# Designing an antibody Fv against a Paenibacillus DUF402 protein

The target is a DUF402 domain-containing protein from Paenibacillus, or possibly one domain of it.

Target sequence: MKQKIANRPHWSRIVQKRYYQRNVNDDVFEGYVSFLCLDKVREPLFVQYAEERICIAADGYTWLMLFPANRHHSITVMLDTQDQVLQWYFDIIKHMELNDEGVPVIHDLYLDLVLLPGGSYHILDEEELQEALDNGTIGTEDYEMAVQELESVRQSIENGNNPYVLHVQKYVELLRECRSI

Starting Fv, with its heavy chain (HC) and light chain (LC) each numbered sequentially: VH: DVQLQESGPSLVKPSQTLSLTCSVTGDSSSSGFSSWIRKFPGNRLEYMGYVLFRRFVNYNPSLKSRISITRDTSKNQYYLDLNSVTTEDTATYYCANQLNPYWGQGTLVTVSA VL: DIVLTQSPATLSVTPGNSVSLSCRASQSIGTSLHWYQQKSHESPRLLIKYADFRNSGIPSRFRGRGRGTRFRLSINSVETEDFGMYFCQQLKQTPLTFGGGTKLEIK

Structure prediction before any mutation:
């Protein structure tokens, strides 16, 4: 089971970064919002989704991360230099916790959903979840939770009422306030 | 800044379909939300619905199956179709970004025989 | 549907005085409430986002507060340009309903 730390302390691609974090308890969720500003990267990061190739990390990009407490998902919103959304990346997780420095750490359950601004979305790593079940790395309860949580996220997108998509600009505005301090 | 402008007929007969166009100019950073709101005589506002990313719709249940909101990103326009109108659909119709400050100027549509 | 009840329906004030407008929700909406001003023959103008954040270009005499079911818009030292209609809108649950409005008029 893979761990991801919000400020990416071991990501060698990042040459210079700024990190901001806020505790939130609003109508969208209760938990943490993190902003990882990628001021300088060694090289741009491109990802491929079927026929679409998207740059998700480059100089001046920001990763806006939402960590709902007591939920089985977390969200990374990749923003370009003009704070335009490049993608919403939904991680399906076992849980989120804070490390000794108070930084969110997620325990990944393999499944991911990526929503692109054009309305296409992609489900990733279904084979990895199945392999983890088959080899005993996870149990049936974790497998079923991951599948159910992914389907819940997918349905909220299809219904046009996913709260992290609807309210993304609220957190982009918070980012702008953090950068101006 | 983003600017929105409604266009379409000012008079529609009962039982016909009301069709309106919203033209968007300027920065599209407020993204994939394309909304319609109407104001009735007497100053009551009703949120009609939106389309997100050309595909994901959310409509006010009070409009049942009468409403359709669609978007043409190549023309930077989106549309309202409201079927089977009655005199109770007489209102000023606004296009707007959902959850965002930009509204069109509004267009009065009268439904009358 | 979440019902928003605005009070009073009409509020008369002498310029220079301060006022407070009420919006009450039929169920908790957290801070998911916007405030709009609409003057005669104009489209609505967003004043306050998410209960207490002033929109860009809005004078500091406009202040929002509230959480849950009870919200207020305060206008400190009302100016003649402030007269018109004020609406609240909830953004918690579709349909994204509006309140019935408060008319602010000169006393």
């Amino acid at each position: 089971m893979k761990q991801k730390i919000a400020n990416r302390p071991h990501w060698s691609r990042i040459v210079q970064k700024r990190y901001y974090q806020r505790n939130v308890n609003d109508d969208v969720f209760e938990g943490y919002v993190s902003f990882l500003c990628l001021d300088k990267v060694r090289e741009p990061l491109f990802v491929q989704y079927a026929e679409e190739r998207i740059c998700i990390a480059a100089d001046g990009y920001t990763w806006l991360m939402l960590f709902p407490a007591n939920r089985h998902h977390s969200i990374t919103v990749m923003l370009d230099t003009q704070d335009q959304v490049l993608q919403w990346y939904f991680d399906i997780i076992k849980h989120m916790e804070l490390n000794d420095e108070g930084v969110p750490v997620i325990h990944d359950l393999y499944l991911d959903l990526v929503l692109l601004p054009g309305g296409s979305y992609h489900i990733l790593d279904e084979e990895e979840l199945q392999e983890a079940l088959d080899n005993g790395t996870i149990g049936t309860e974790d497998y079923e939770m991951a599948v159910q949580e992914l389907e819940s996220v997918r349905q909220s997108i299809e219904n046009g009422n996913n709260p992290y998509v609807l309210h993304v600009q609220k957190y982009v505005e918070l980012l702008r306030e953090c950068r101006s301090i | 800044d983003v600017q929105l402008q409604e266009s379409g007929p000012s008079l529609v007969k009962p039982s016909q379909t009301l069709s309106l166009t919203c033209s968007v100019t300027g920065d599209s950073s407020s993204s994939g939300f394309s909304s319609w709101i109407r104001k009735f005589p007497g100053n009551r506002l009703e949120y009609m619905g939106y389309v997100l990313f050309r595909r994901f719709v959310n409509y006010n249940p009070s409009l049942k199956s009468r409403i359709s909101i669609t978007r043409d990103t190549s023309k930077n326009q989106y549309y309202l179709d409201l079927n089977s109108v009655t005199t109770e659909d007489t209102a000023t119709y606004y296009c707007a970004n959902q959850l965002n400050p930009y509204w069109g100027q509004g267009t009065l549509v009268t439904v009358s025989a | 549907d979440i019902v928003l009840t605005q009070s009073p329906a009409t509020l008369s004030v002498t310029p220079g005085n301060s006022v407070s407008l009420s919006c009450r929700a039929s169920q908790s909406i957290g801070t998911s409430l916007h405030w709009y001003q609409q003057k005669s023959h104009e489209s609505p103008r967003l004043l306050i986002k998410y209960a207490d954040f002033r929109n860009s270009g809005i004078p500091s005499r406009f202040r929002g507060r509230g959480r849950g079911t009870r919200f207020r818009l305060s206008i400190n030292s009302v100016e003649t340009e402030d007269f018109g209609m004020y609406f609240c809108q909830q953004l918690k649950q579709t349909p994204l309903t509006f309140g019935g409005g408060t008319k602010l008029e000169i006393k």

The structures and binding effects described here are a model's educated guesses, and none has been measured.

## The CDR-H2 loop

The first mutant, HC Y50F in CDR-H2, is predicted to bind far worse than the starting design. HC Tyr50 hydrogen bonds to the backbone of target Gly160 and rests against target Leu166. Phenylalanine keeps the ring but lacks the hydroxyl, and the model can no longer place the antibody with confidence. That hydrogen bond probably helps fix the loop's position on the target.

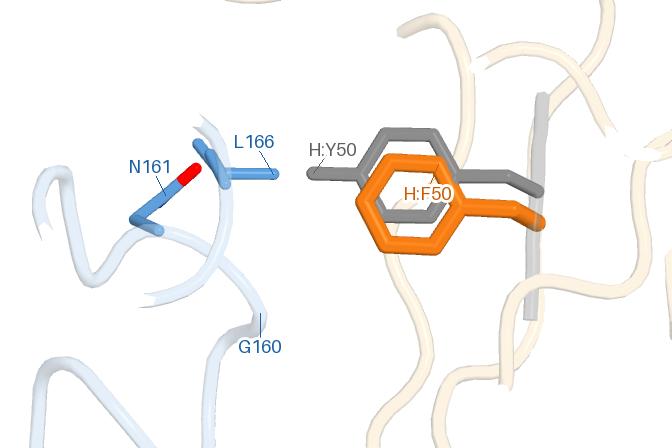
HC Y50F beside target Gly160, Asn161 and Leu166, with the old side chain in gray, the new one in orange and target residues in blue. Only one of the repeated predictions is pictured each time, with dashes for its possible hydrogen bonds; the text follows the consensus of the predictions, so the two can differ.

With HC Y50K+F53Y+F56Y, all in CDR-H2, predicted affinity falls sharply. In the starting design, HC Phe53 lies against target Trp88, Pro117, Gly118, Gly119 and Val165, while HC Phe56 covers target Gly119, Tyr121, Ile157 and Glu158. The mutant adds hydroxyls to these largely nonpolar contacts and swaps the Tyr50 ring for a flexible, charged chain. No reliable binding mode emerges. Losing Tyr50 could be enough, so this says little about the two new tyrosines.

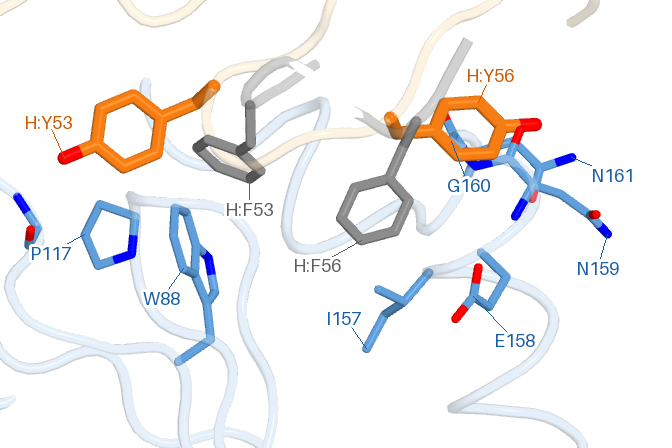
HC F53Y+F56Y laid onto the earlier design's pose, near target Trp88, Pro117, Ile157 and Glu158.

## Contacts around target Asp27, Tyr121 and His167

LC T31Y+S32Y+L91N is expected to reduce affinity greatly. In CDR-L1, Ser32 hydrogen bonds to target Asp27, and Thr31 only grazes target Asp27 and Lys170. Leu91, in CDR-L3, brushes target His167. The mutant's placement is uncertain. Two large rings may crowd the space beside Asp27, but their effect cannot be separated from that of the polar asparagine at position 91.

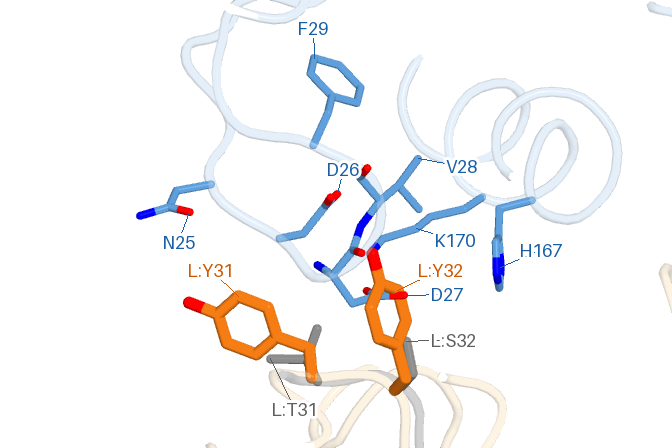
LC T31Y+S32Y laid onto the earlier design's pose, near target Asp27, His167 and Lys170.

Back in CDR-H2, HC F56L is far inferior by the score. Leucine is hydrophobic too, but it is smaller and branched, and the complex no longer has a well-defined geometry. The surface formed by target Gly119, Tyr121, Ile157 and Glu158 seems to need the breadth of a flat ring.

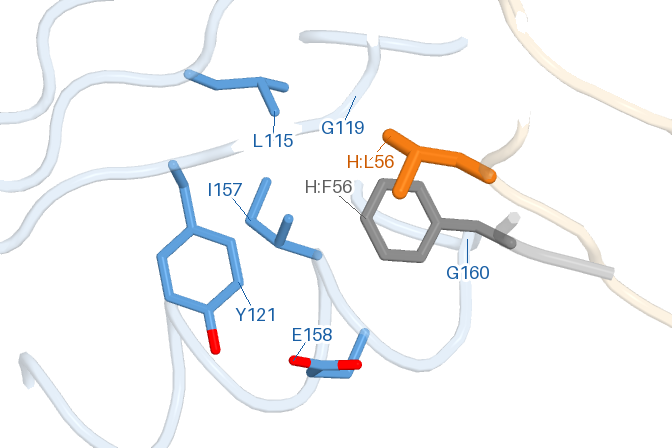
HC F56L with target Leu115, Gly119, Tyr121, Ile157 and Glu158.

Predicted affinity decreases steeply with LC Y50L, in CDR-L2. LC Tyr50 hydrogen bonds to target His167 and lies against target Lys170, whose long side chain makes a good partner for an aromatic face. Leucine offers neither the ring nor the hydroxyl, and the model finds no convincing fit. Either feature, or both, may matter.

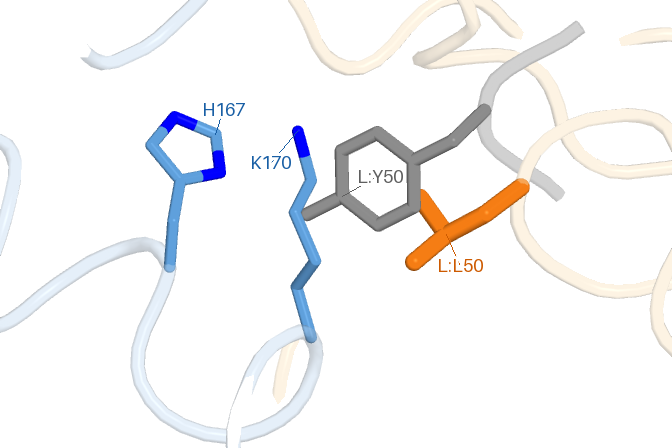
LC Y50L next to target His167 and Lys170.

The CDR-L3 mutant LC L91G is predicted to bind much worse. LC Leu91 makes only glancing contact with target His167, which does not explain why the docking becomes unreliable without it. Perhaps the leucine supports the surrounding loops, or glycine makes the backbone too flexible.

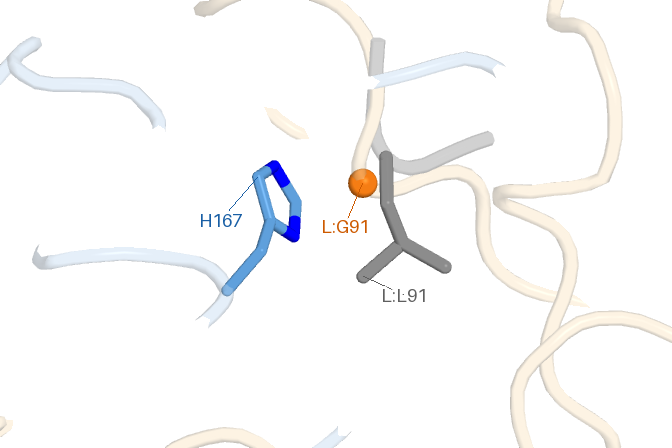
LC L91G next to target His167.

## The CDR-L1 loop

LC I29Y, in CDR-L1, is predicted to bind better than the starting design. Isoleucine and tyrosine both make only marginal contact with target Asp27, so direct contacts do not account for the gain. Across the interface, HC Leu52 now packs against target Val165. The larger residue may adjust CDR-L1 and, through it, the seating of the whole Fv. This mutant becomes the best design so far, and the next ones build on it.

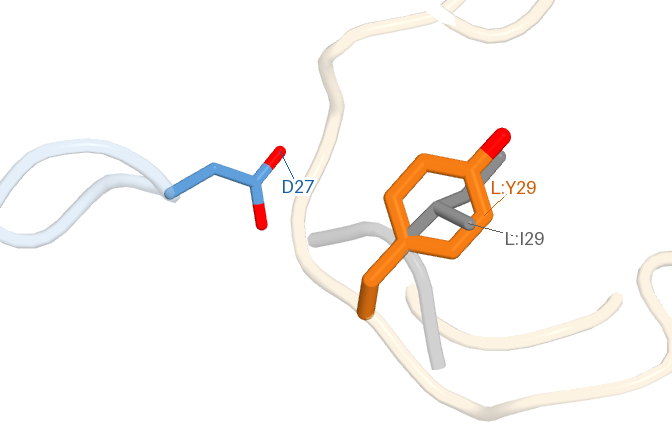
LC I29Y near target Asp27.

Adding LC S32K in the same loop makes predicted affinity fall a long way. In the best design so far, LC Ser32 sits against target Asp27 and hydrogen bonds to it through both backbone and side chain. A lysine might seem a natural partner for aspartate, yet the model cannot settle on a pose. Its long, charged side chain may be hard to accommodate where the loop already lies so close.

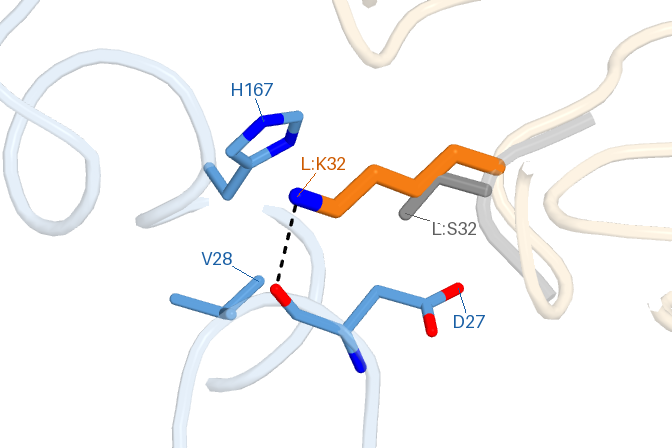
LC S32K with target Asp27, Val28 and His167.

LC Y29A+G30S+Y50N, spanning CDR-L1 and CDR-L2, is also far inferior by the score. It removes the newly added Tyr29 and puts a side chain on Gly30, whose backbone hydrogen bonds to target Asp27. It also shortens Tyr50, which meets target His167 and Lys170. No trustworthy complex results. The loss of Tyr50 is a plausible cause, given LC Y50L, though any of the three could contribute.

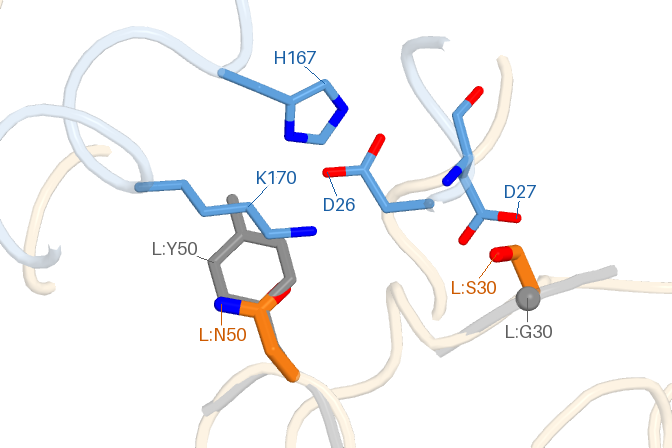
LC G30S+Y50N laid onto the earlier design's pose, near target Asp27, His167 and Lys170.

## The heavy-chain side of the interface

HC S30T, in CDR-H1, leaves predicted affinity about the same. The backbone of HC Ser30 hydrogen bonds to target Gln84, whereas threonine makes no lasting contact, and HC Leu52 loses its packing on target Val165. Neither contact appears decisive, and the substitution is not kept.

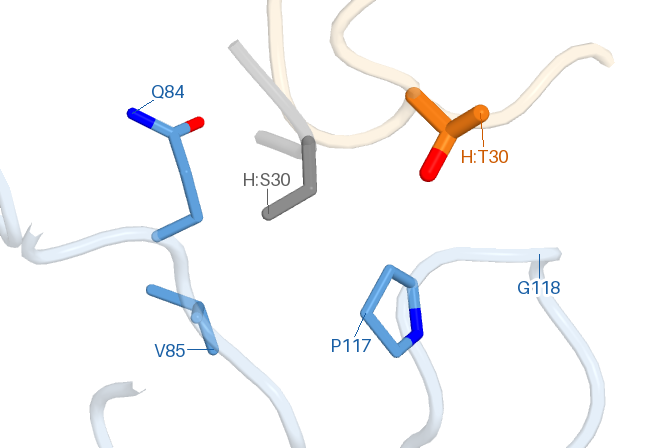
HC S30T near target Gln84, Val85, Pro117 and Gly118.

Predicted affinity rises with HC F53L in CDR-H2. Leucine keeps the ring's contacts with target Trp88, Pro117 and Val165, gives up Gly118 and Gly119, and reaches Leu115. Nearby, HC Leu52 picks up target Gly160 and HC Phe56 picks up target Leu115. In exchange, HC Arg55 stops packing on target Tyr121, and LC Lys92 loses a hydrogen bond to the backbone of target Asp27. A compact, branched side chain probably lets the loop settle better into this hydrophobic patch. HC F53L joins LC I29Y in the best design so far.

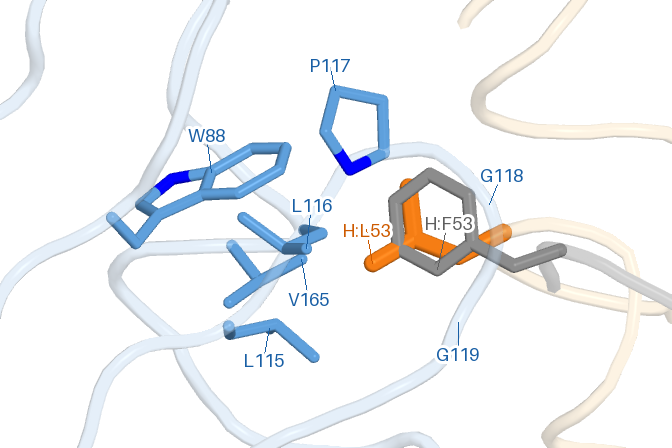
HC F53L among target Trp88, Leu115, Pro117 and Val165.

HC S30R+F33L with LC T31S, which alters the first CDR of each chain, is expected to enhance affinity further. HC Ser30 has no stable contact at this stage, and arginine just reaches target Gln84. HC Leu33 touches target Leu166 more lightly than phenylalanine does, while LC Ser31 keeps the threonine's backbone hydrogen bond to target Asp27. These contacts offer no clear reason for the improvement, and no single substitution can take the credit. All three are carried forward.

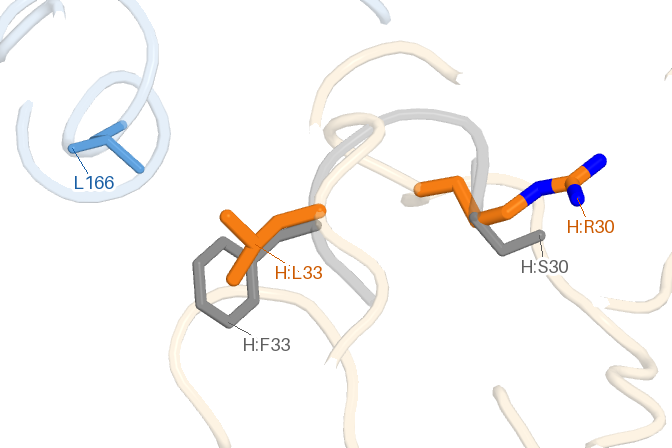
HC S30R+F33L, shown with target Leu166.

HC Y50L+R55H with LC L91H is predicted to bind far worse than this new best design. In CDR-H2, Tyr50 holds target Gly160 and Leu166, while Arg55 hydrogen bonds to the backbone of target Gly119 and forms a salt bridge with target Glu158. Histidine is shorter and mostly uncharged, so it is a poor stand-in for arginine. In CDR-L3, the backbone of Leu91 now hydrogen bonds to target His167. The mutant has no dependable pose, and since both HC Tyr50 and LC Leu91 are sensitive on their own, the role of Arg55 stays unresolved.

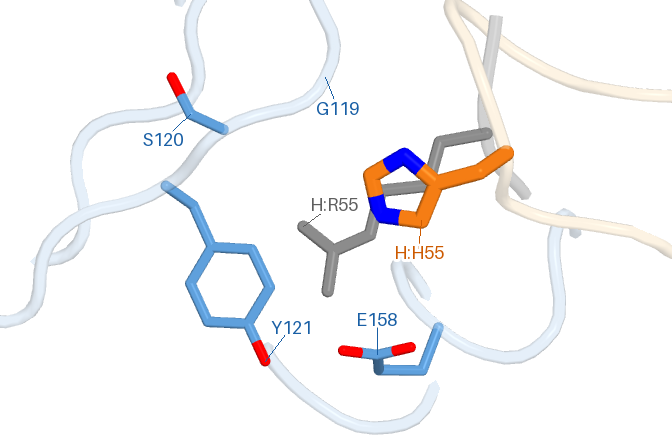
HC R55H with target Gly119, Ser120, Tyr121 and Glu158.

## The CDR3 loops and their neighbors

LC T94N, in CDR-L3, is about level by the score. Threonine has no persistent contact with the target, while asparagine hydrogen bonds to target Asn161. Such a bond may do little more than replace bonds to water, and the substitution is not adopted.

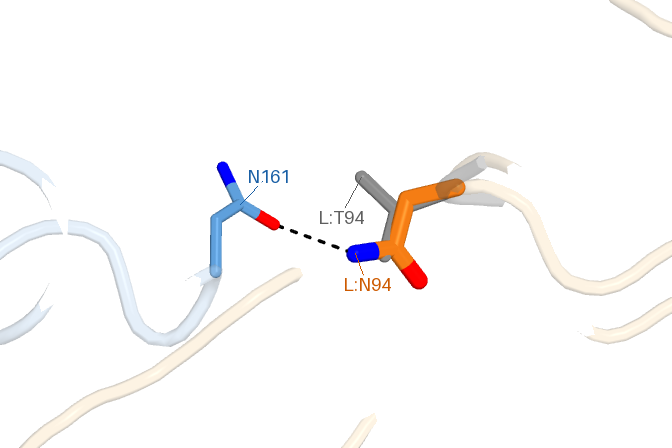
LC T94N beside target Asn161.

Predicted affinity is also essentially unchanged by HC P101G with LC S32L+L96W. HC position 101, in CDR-H3, stays clear of the target. In CDR-L1, Leu32 loses the serine's side-chain hydrogen bond to target Asp27, but keeps the backbone bond and packs on both Asp27 and His167. In CDR-L3, Trp96 reaches target Leu166, where leucine made no regular contact. HC Leu99 shifts from target His167 to Leu166, and LC Tyr50 loses its packing on His167. Gains and losses may cancel, and the Ser32 hydroxyl seems dispensable in this combination. The best design so far stays as it is.

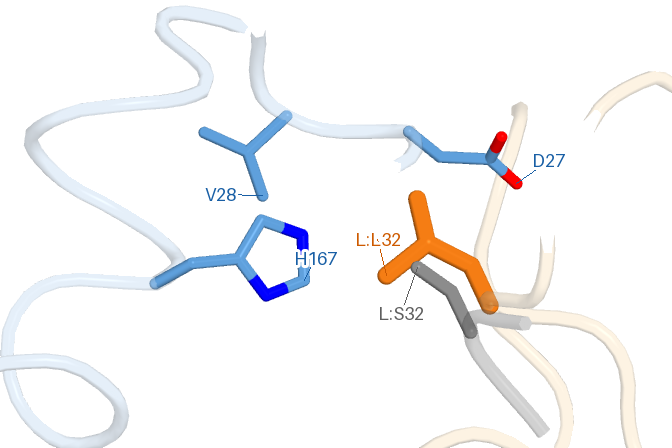
LC S32L with target Asp27, Val28 and His167.

HC R30S with LC Y29I+S31T restores three starting residues in CDR-H1 and CDR-L1, and predicted affinity decreases sharply. HC Ser30 skims target Gln84, Val85 and Pro117, and LC Ile29 is as marginal to target Asp27 as tyrosine is. The clearer change is that LC residues 30, 31 and 32 all lose their backbone hydrogen bonds to Asp27, with Thr31 only grazing it and target Lys170. HC Leu99 also comes away from target His167. This fits the idea that Tyr29 helps position CDR-L1, although the three reversions act together here.

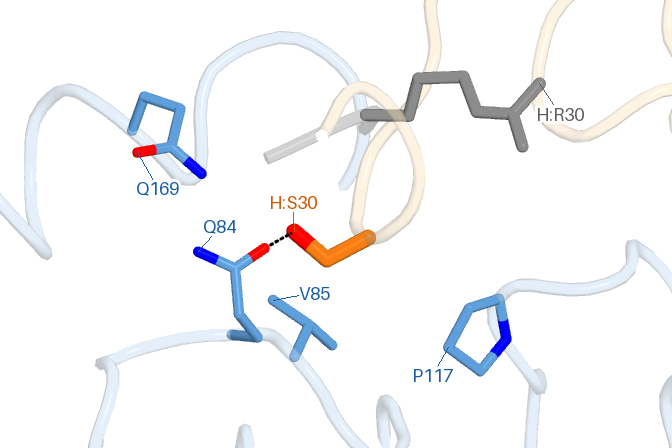
HC R30S near target Gln84, Val85, Pro117 and Gln169, with the previous binder laid onto the new pose.

## The interface as a whole

The best design overall carries HC S30R+F33L+F53L and LC I29Y+T31S. It is predicted to bind far better than the starting Fv, and its interface is modelled with confidence.

Final sequence: VH: DVQLQESGPSLVKPSQTLSLTCSVTGDSSRSGLSSWIRKFPGNRLEYMGYVLLRRFVNYNPSLKSRISITRDTSKNQYYLDLNSVTTEDTATYYCANQLNPYWGQGTLVTVSA VL: DIVLTQSPATLSVTPGNSVSLSCRASQSYGSSLHWYQQKSHESPRLLIKYADFRNSGIPSRFRGRGRGTRFRLSINSVETEDFGMYFCQQLKQTPLTFGGGTKLEIK

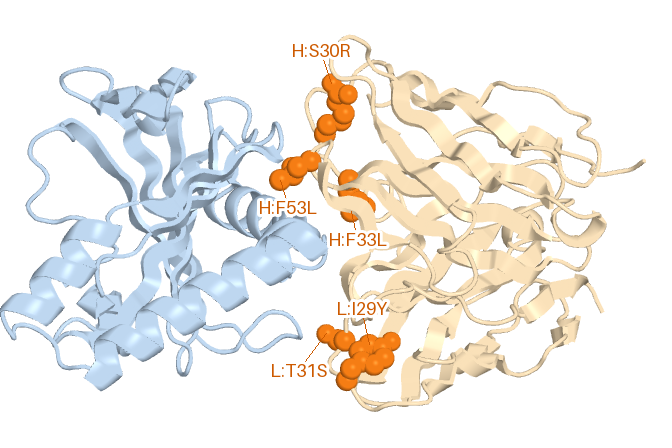
The whole final complex, with the target in pale blue, the binder in pale orange and side chains that differ from the start as orange spheres.

On the heavy chain, the predictions favor a CDR-H2 with tyrosine at position 50 to bond to the backbone of target Gly160, and an aromatic ring at 56 to cover target Tyr121 and Ile157. At 53, leucine suits the Trp88, Leu115, Pro117 and Val165 patch better than phenylalanine. HC Leu52, Arg55 and Asn58 add packing, a salt bridge to target Glu158 and a hydrogen bond to the backbone of target Asn159, respectively, though none is tested alone.

On the light chain, they favor tyrosine at 50 against target His167 and Lys170, leucine at 91, and a CDR-L1 that presents the backbone of residues 30 to 32 to target Asp27, apparently helped by tyrosine at 29. Framework Lys49 pairs with target Glu173 but is never varied. The changes to avoid are removing the HC Tyr50 hydroxyl, trading HC Phe56 or LC Tyr50 for leucine, cutting LC Leu91 down to glycine, and placing lysine at LC 32. An extra contact alone, like that of LC Asn94, need not raise predicted affinity.